# Fitting a minibinder to the helices of a fungal protein

A tryptophan, with a broad ring for packing and a nitrogen for hydrogen bonding, stood out in the mostly helical binding site on Altered inheritance of mitochondria protein 19 from Mortierellaceae.

Target sequence: MATTSASALEYQRSTLYRLAASPYPEWSLSALCAASIPAAARLSPAMPHFGIVMGFSAIWAGSGYMKYVGDAENGSGTTTAWCLTYLFLNLRRTIRQPKPMPSLLVAGVFSNLVISGRKTLEVEFGI

Starting 63-residue minibinder: QHGFVGFVLHVQGAVLRRLRRERRRRIRRRPPPEERLREIRRLQGQEEFVRILQHLQIRILLA

Modelled complex:
């Protein structure tokens, strides 16, 4: 089991590397964000404002497109910056009022940060 | 908090600067084939998108 743990770790790193070049994590997050628009439009107190939800959906769709056309460095940087901005605006509310949809959005944001944040740190700081 | 905001603004600014360099390199080549012209237009669109995002981030994070 210990030797398979080393192989599993190497497999996970390879998967993260491929996902960092792929637009699908961003587009999945954008779709999830877009799916939450009806709840935000009803002015649900647990959800971010309707305009914020639409804006982030568009931003992550755009950063995914940047990856799609082969610019994974700039796409990853944009994704990382706006995932951090989303947490800056909304993490506290989601922790204080943990409802299913806002919690799922935060989970998706953290997943995208792991994927694209690693790439961004490598690009910007040589790590 | 100030380190966080600085990091986010640095990353977004770095993306914008990189896009500008890439577009300028493509423009300075010999008269491009039509495919290269489409690529320059695509980079212009991406640059504008990121420029708008940078202005929004400054307003959000520094307000």
């Amino acid at each position: 089991m210990a030797t398979t743990s080393a192989s599993a770790l190497e497999y996970q790193r390879s998967t993260l590397y491929r996902l960092a070049a792929s637009p699908y994590p961003e587009w999945s997050l954008s779709a999830l964000c877009a799916a939450s628009i009806p709840a935000a439009a009803r002015l649900s107190p647990a959800m971010p404002h309707f305009g914020i939800v639409m804006g982030f959906s568009a931003i992550w769709a755009g950063s995914g497109y940047m990856k799609y056309v082969g610019d994974a460095e700039n796409g990853s940087g944009t994704t990382t910056a706006w995932c951090l901005t989303y947490l800056f605006l909304n993490l506290r509310r989601t922790i204080r009022q943990p409802k299913p949809m806002p919690s799922l959005l935060v989970a998706g944001v953290f997943s995208n940060l792991v994927i694209s944040g690693r790439k961004t740190l490598e690009v910007e700081f040589g790590i | 908090q100030h380190g966080f905001v600085g990091f986010v603004l640095h990353v977004q600014g770095a993306v914008l600067r990189r896009l500008r360099r890439e577009r300028r390199r493509r423009i300075r080549r010999r008269p491009p084939p039509e495919e290269r012209l489409r690529e320059i237009r695509r980079l212009q669109g991406q640059e504008e998108f990121v420029r708008i995002l940078q202005h929004l981030q400054i307003r959000i994070l520094l307000a």

All structures and outcomes here came from computation, not experiment.

In the starting design, both binder helices met that tryptophan, target Trp82. Each candidate below altered the best design so far and was compared with it. Headings name binder residues.

## 1. Phe4 and Leu53

Methionine in place of Phe4, with valine in place of Leu53, was predicted to reduce affinity. On the first helix, Phe4 had rested against target Leu84 and Phe88, whereas methionine kept only Phe88. On the second, valine still met target Ile59 and Trp82, but binder Ile60 lost target Thr85. Thinner hydrophobic packing was a plausible cause, and neither change was kept.

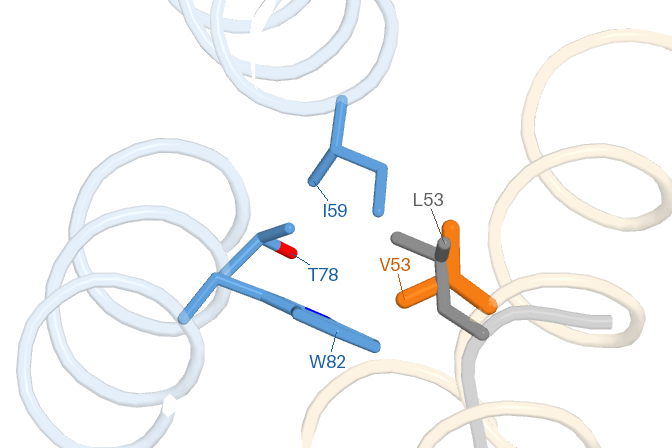
Valine in place of Leu53 near target Ile59 and Trp82, with the old side chain gray, the new one orange and target residues blue. Dashes in these pictures mark polar contacts in a single prediction; a bond that most other predictions lack is treated as absent in the text.

## 2. Ile27, Gln46 and Gln57

Once glutamate stood in place of Ile27, leucine in place of Gln46 and asparagine in place of Gln57, predicted affinity was higher. On the second helix, Leu46 added target Tyr65 to the existing Met66 contact, both suitable partners for a nonpolar side chain. The shorter Asn57 gave up a hydrogen bond to the target's Ala81 backbone, but still bonded to Thr85 and lay against Trp82.

Position 27 had no lasting contact either way, while binder Leu19 and Phe49 lost their packing against target Asn74 and Met66, respectively. All three changes were carried forward, their separate contributions unknown.

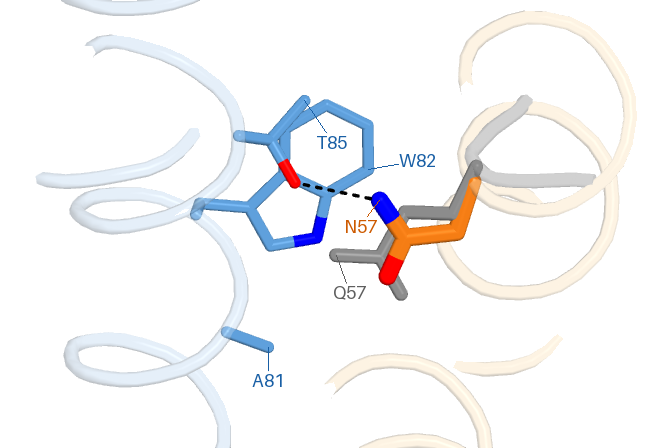
Asparagine in place of Gln57 beside target Ala81, Trp82 and Thr85.

## 3. Arg18 and Arg42

With alanine in place of Arg18 and asparagine in place of Arg42, the modelled interaction was strongly disfavoured. Arg18 had formed a hydrogen bond to target Asn74 and a salt bridge to Glu124, neither possible for an alanine side chain. Arg42 had leaned on target Tyr65 and Val69. No reliable complex emerged to show which loss mattered, and the candidate was dropped.

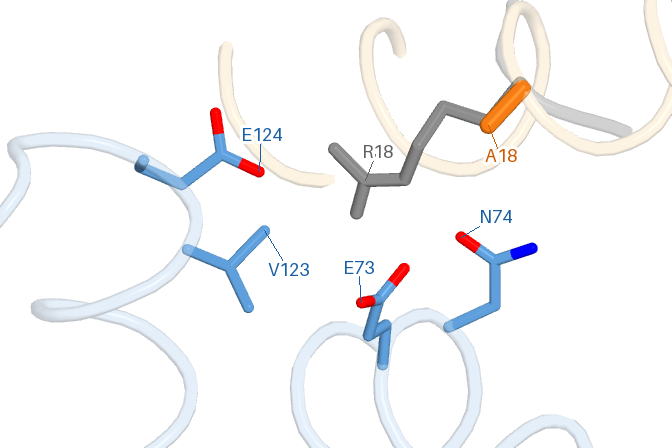
Alanine in place of Arg18, overlaid on the earlier design's pose near target Asn74 and Glu124.

## 4. Leu19, Arg42 and Ile60

Serine in place of Leu19, glutamate in place of Arg42 and valine in place of Ile60 together reduced computed affinity. Position 19 only grazed the target before and after, and Glu42 exchanged packing for a hydrogen bond to target Tyr65. Valine, one carbon smaller than isoleucine, kept target Leu89 but lost Trp82 and Thr85.

Elsewhere, packing was both gained and lost, and binder His10 lost its hydrogen bond to target Glu124. The losses apparently outweighed the gains, and the changes were discarded.

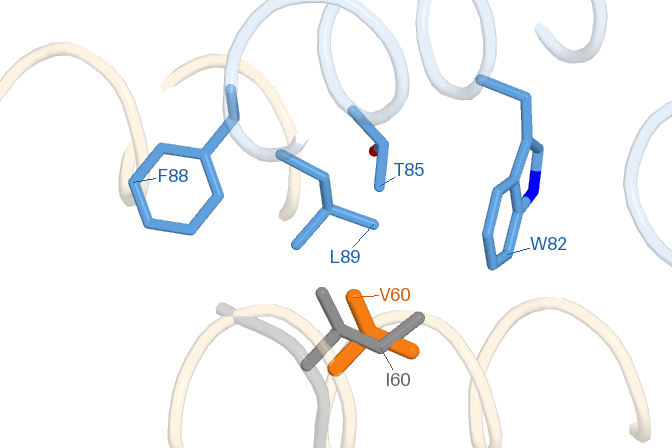
Valine in place of Ile60 among target Trp82, Thr85, Phe88 and Leu89.

## 5. Ala14, Asn57 and Leu61

Once the binder had glycine in place of Ala14, valine in place of Asn57 and aspartate in place of Leu61, expected affinity was far lower. The candidate could not be placed with confidence and was set aside. Ala14 had merely brushed target Glu124, but glycine may have loosened its helix. Valine could not reproduce the hydrogen bond to target Thr85, and aspartate put a charge where leucine had covered target Phe88.

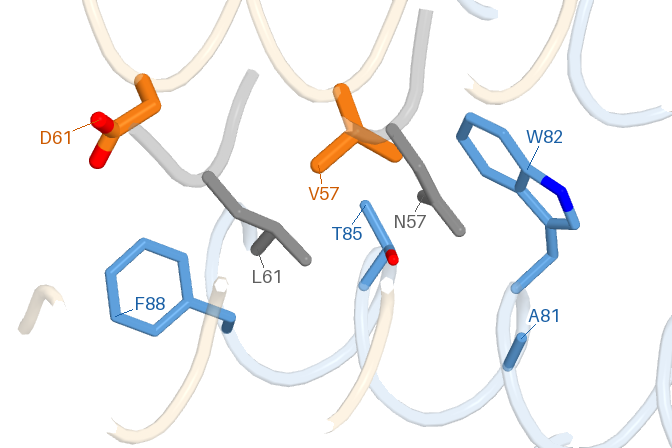
Valine in place of Asn57 and aspartate in place of Leu61, with target Trp82, Thr85 and Phe88.

## 6. Val8 and Asn57

With alanine in place of Val8 and leucine in place of Asn57, interaction was predicted to be heavily disfavoured. Ala8 reached target Ala81 but no longer Leu84. Leu57 touched target Trp82 and Thr85 without the hydrogen bond, suggesting that similar size could not substitute for polarity. Binder Phe4, Phe49 and Ile60 also lost some packing, although Phe7 gained target Thr120. Neither change was retained.

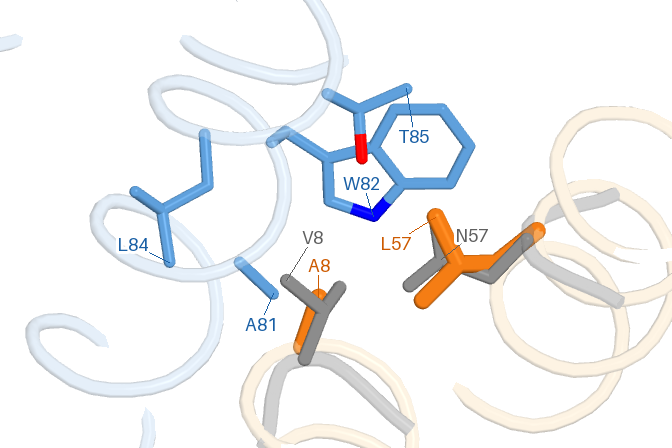
Leucine in place of Asn57 and alanine in place of Val8, with target Ala81, Trp82, Leu84 and Thr85.

## 7. Leu53 and Leu61

Methionine in place of Leu53, with valine in place of Leu61, sharply reduced modelled affinity. Leu53 had sat against target Ile59 and Trp82, and Leu61 against target Phe88. Both replacements were hydrophobic, so shape and reach may have mattered, though no dependable structure was available to confirm this. The leucines stayed.

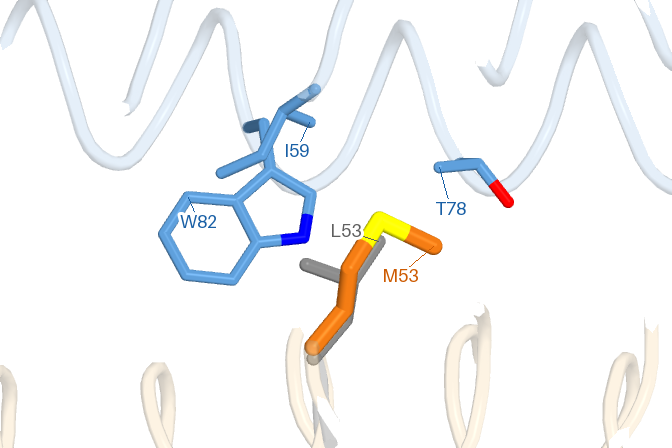
Methionine in place of Leu53 near target Ile59, Thr78 and Trp82.

## 8. Arg18, Arg42 and Leu53

Once methionine was in place of Arg18, lysine in place of Arg42 and histidine in place of Leu53, predicted affinity was much lower. Lysine preserved its position's charge, but methionine could not form the salt bridge to target Glu124, and histidine brought polarity to a hydrophobic contact with target Ile59 and Trp82. These were only possible causes, since the binding geometry was uncertain. None of the changes was kept.

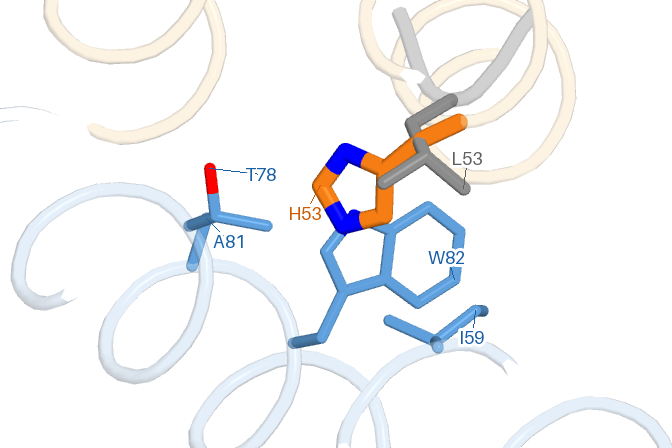
Histidine in place of Leu53, superimposed on the earlier design's pose beside target Ile59 and Trp82.

## 9. Arg18, Phe49 and Leu61

With histidine in place of both Arg18 and Phe49, and valine in place of Leu61, the computed interaction was greatly disfavoured. No trustworthy arrangement emerged, and the candidate was dropped. Histidine, shorter than arginine and mostly neutral, was probably a poor partner for target Glu124. The other changes may have weakened nonpolar packing on target Ile59, Gly62 and Phe88.

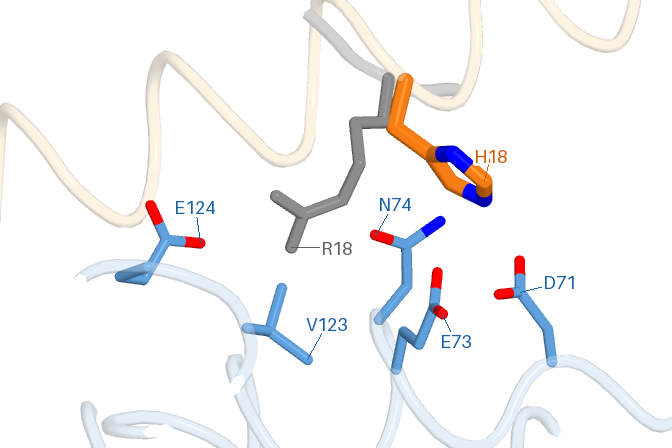
Histidine in place of Arg18, laid over the earlier design's pose near target Asn74 and Glu124.

## 10. Phe4 and Val11

Valine in place of Phe4, with arginine in place of Val11, was predicted to cut affinity severely. Val11 had nestled against target Gly77 and Thr120, where a long, charged side chain probably lacked room. Position 4 also lost the ring that had spanned target Leu84 and Phe88. The candidate found no convincing fit and went no further.

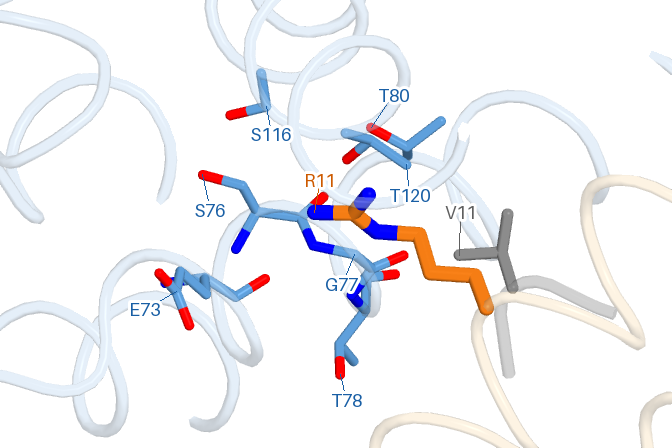
Arginine in place of Val11, overlaid on the earlier design's pose among target Gly77, Thr80 and Thr120.

## 11. Leu56, Asn57 and Leu61

Once the sequence held methionine in place of Leu56, tyrosine in place of Asn57 and tryptophan in place of Leu61, expected affinity was far lower. The previous residues had together covered target Trp82, Thr85 and Phe88. Large rings may have crowded that helical face, although the complex was too uncertain to tell. The changes were discarded.

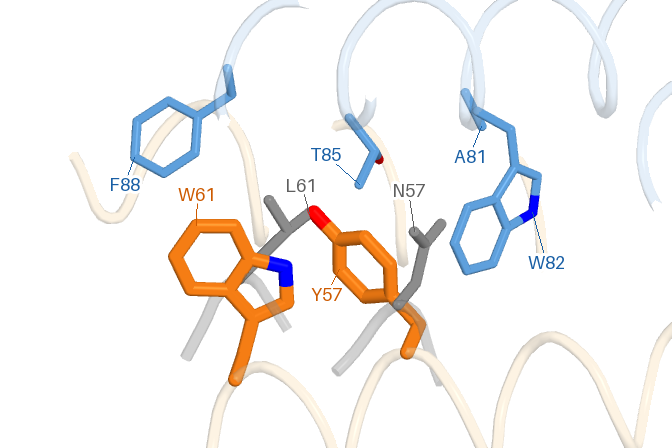
Tyrosine in place of Asn57 and tryptophan in place of Leu61, with target Trp82, Thr85 and Phe88.

## 12. Phe4 and Val15

With arginine in place of Phe4 and isoleucine in place of Val15, the modelled interaction was strongly disfavoured. A charge seemed ill suited to target Leu84 and Phe88, and isoleucine added bulk where valine had fitted against target Asn74 and Gly77. Lacking a reliable structure, both explanations remained tentative. The best design so far stood.

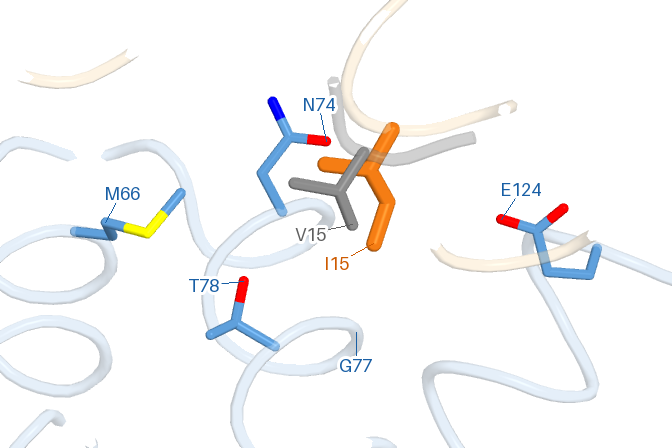
Isoleucine in place of Val15, set onto the earlier design's pose near target Asn74 and Gly77.

## 13. Val8 and Gln12

Tyrosine in place of Val8, with valine in place of Gln12, greatly reduced computed affinity. Tyrosine may have been too large for the space by target Ala81 and Leu84, and valine could not supply glutamine's hydrogen bond to target Trp82. The binder's placement was unresolved, and neither change was kept.

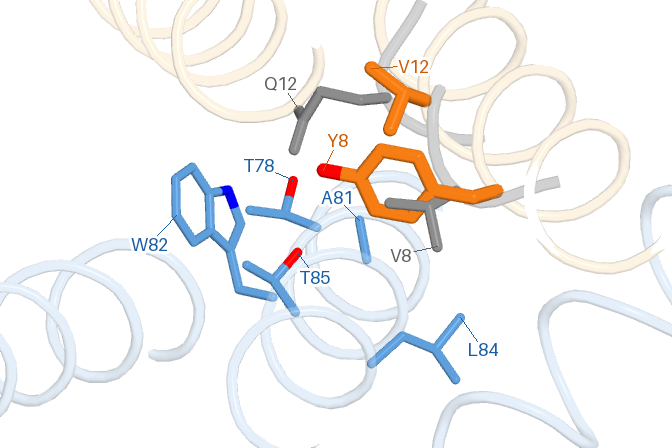
Tyrosine in place of Val8 and valine in place of Gln12, with target Ala81, Trp82 and Leu84.

## 14. Arg24 and Pro33

Once glutamate stood in place of Arg24 and glycine in place of Pro33, predicted affinity was higher. Neither position, in the first helix and the loop respectively, steadily touched the target before or after, so contacts did not explain the gain. Glutamate might have eased repulsion within an arginine-rich stretch, or glycine might have relaxed the loop. Both were carried forward.

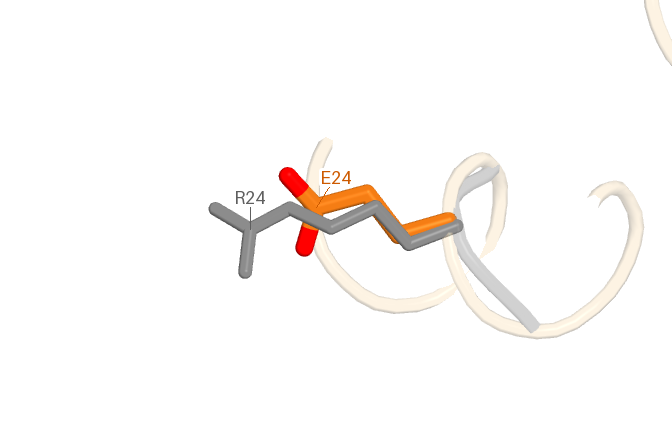
Glutamate in place of Arg24, with no target residue near enough to draw.

## 15. Leu16 and Val50

With valine in place of Leu16 and alanine in place of Val50, interaction was predicted to be favoured. Position 16 had no stable contact in either form, and Ala50 gave up target Met66. Binder His10 gained packing against target Glu124, while binder Gln12 lost target Ala81. These mixed shifts offered no clear explanation. Both changes joined the best design so far.

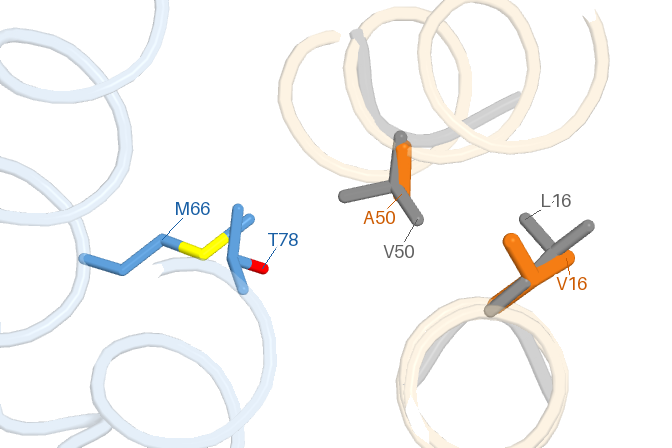
Alanine in place of Val50 and valine in place of Leu16, with target Met66 and Thr78.

## 16. His10 and Ile60

Asparagine in place of His10, with lysine in place of Ile60, steeply reduced predicted affinity. His10 had both touched and hydrogen-bonded to target Glu124, while Ile60 had lain among target Trp82, Thr85, Phe88 and Leu89. A charge in that largely nonpolar patch was probably costly, and asparagine may have missed the glutamate. No credible complex emerged, and the changes were dropped.

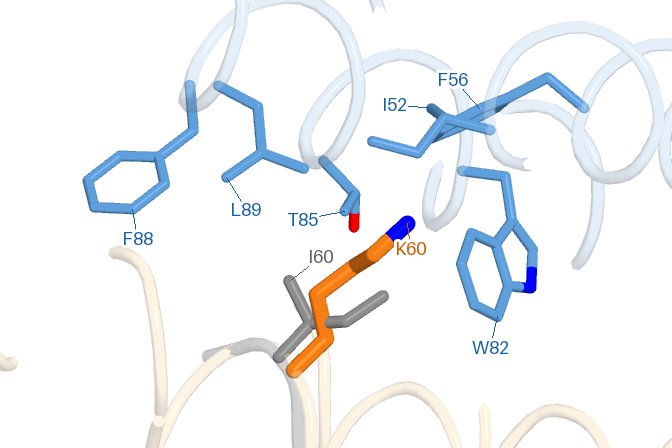
Lysine in place of Ile60 among target Trp82, Thr85, Phe88 and Leu89.

## The final design and what the target wanted

Candidate 15 was the overall best, predicted to bind far better than the start. It carried Val16, Glu24, Glu27, Gly33, Leu46, Ala50 and Asn57.

Final sequence: QHGFVGFVLHVQGAVVRRLRRERERRERRRPPGEERLREIRRLQGLEEFARILQHLNIRILLA

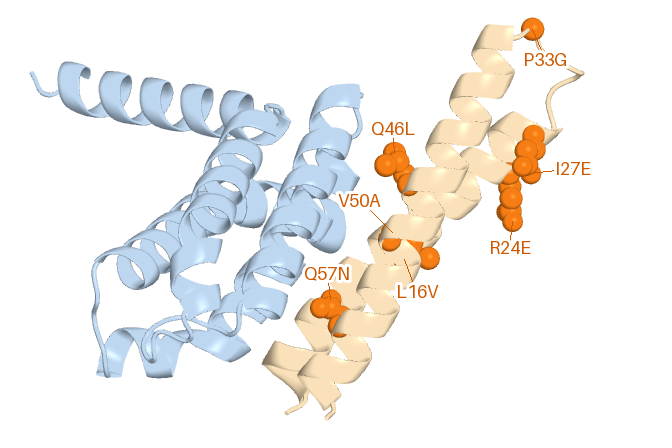
The whole final complex, with the target pale blue, the binder pale orange and side chains that differ from the start as orange spheres.

Because changes always came in groups, preferences at single positions remained inferences. On the binder's first helix, the predictions favoured phenylalanine at 4 against target Leu84 and Phe88, and compact valines at 8, 11 and 15, alongside the untested Phe7. They also favoured matched polar groups: Gln12 for target Trp82, and His10 and Arg18 for target Glu124.

On the second helix, they favoured hydrophobic Leu46, Phe49, Leu53, Leu56, Ile60 and Leu61, with Arg42 against target Tyr65 and Val69, and a small amide at 57 bonding to target Thr85. The changes to avoid were those that charged or shortened the main hydrophobic contacts, added bulk at close-fitting positions, or removed the partners of target Trp82, Thr85 and Glu124.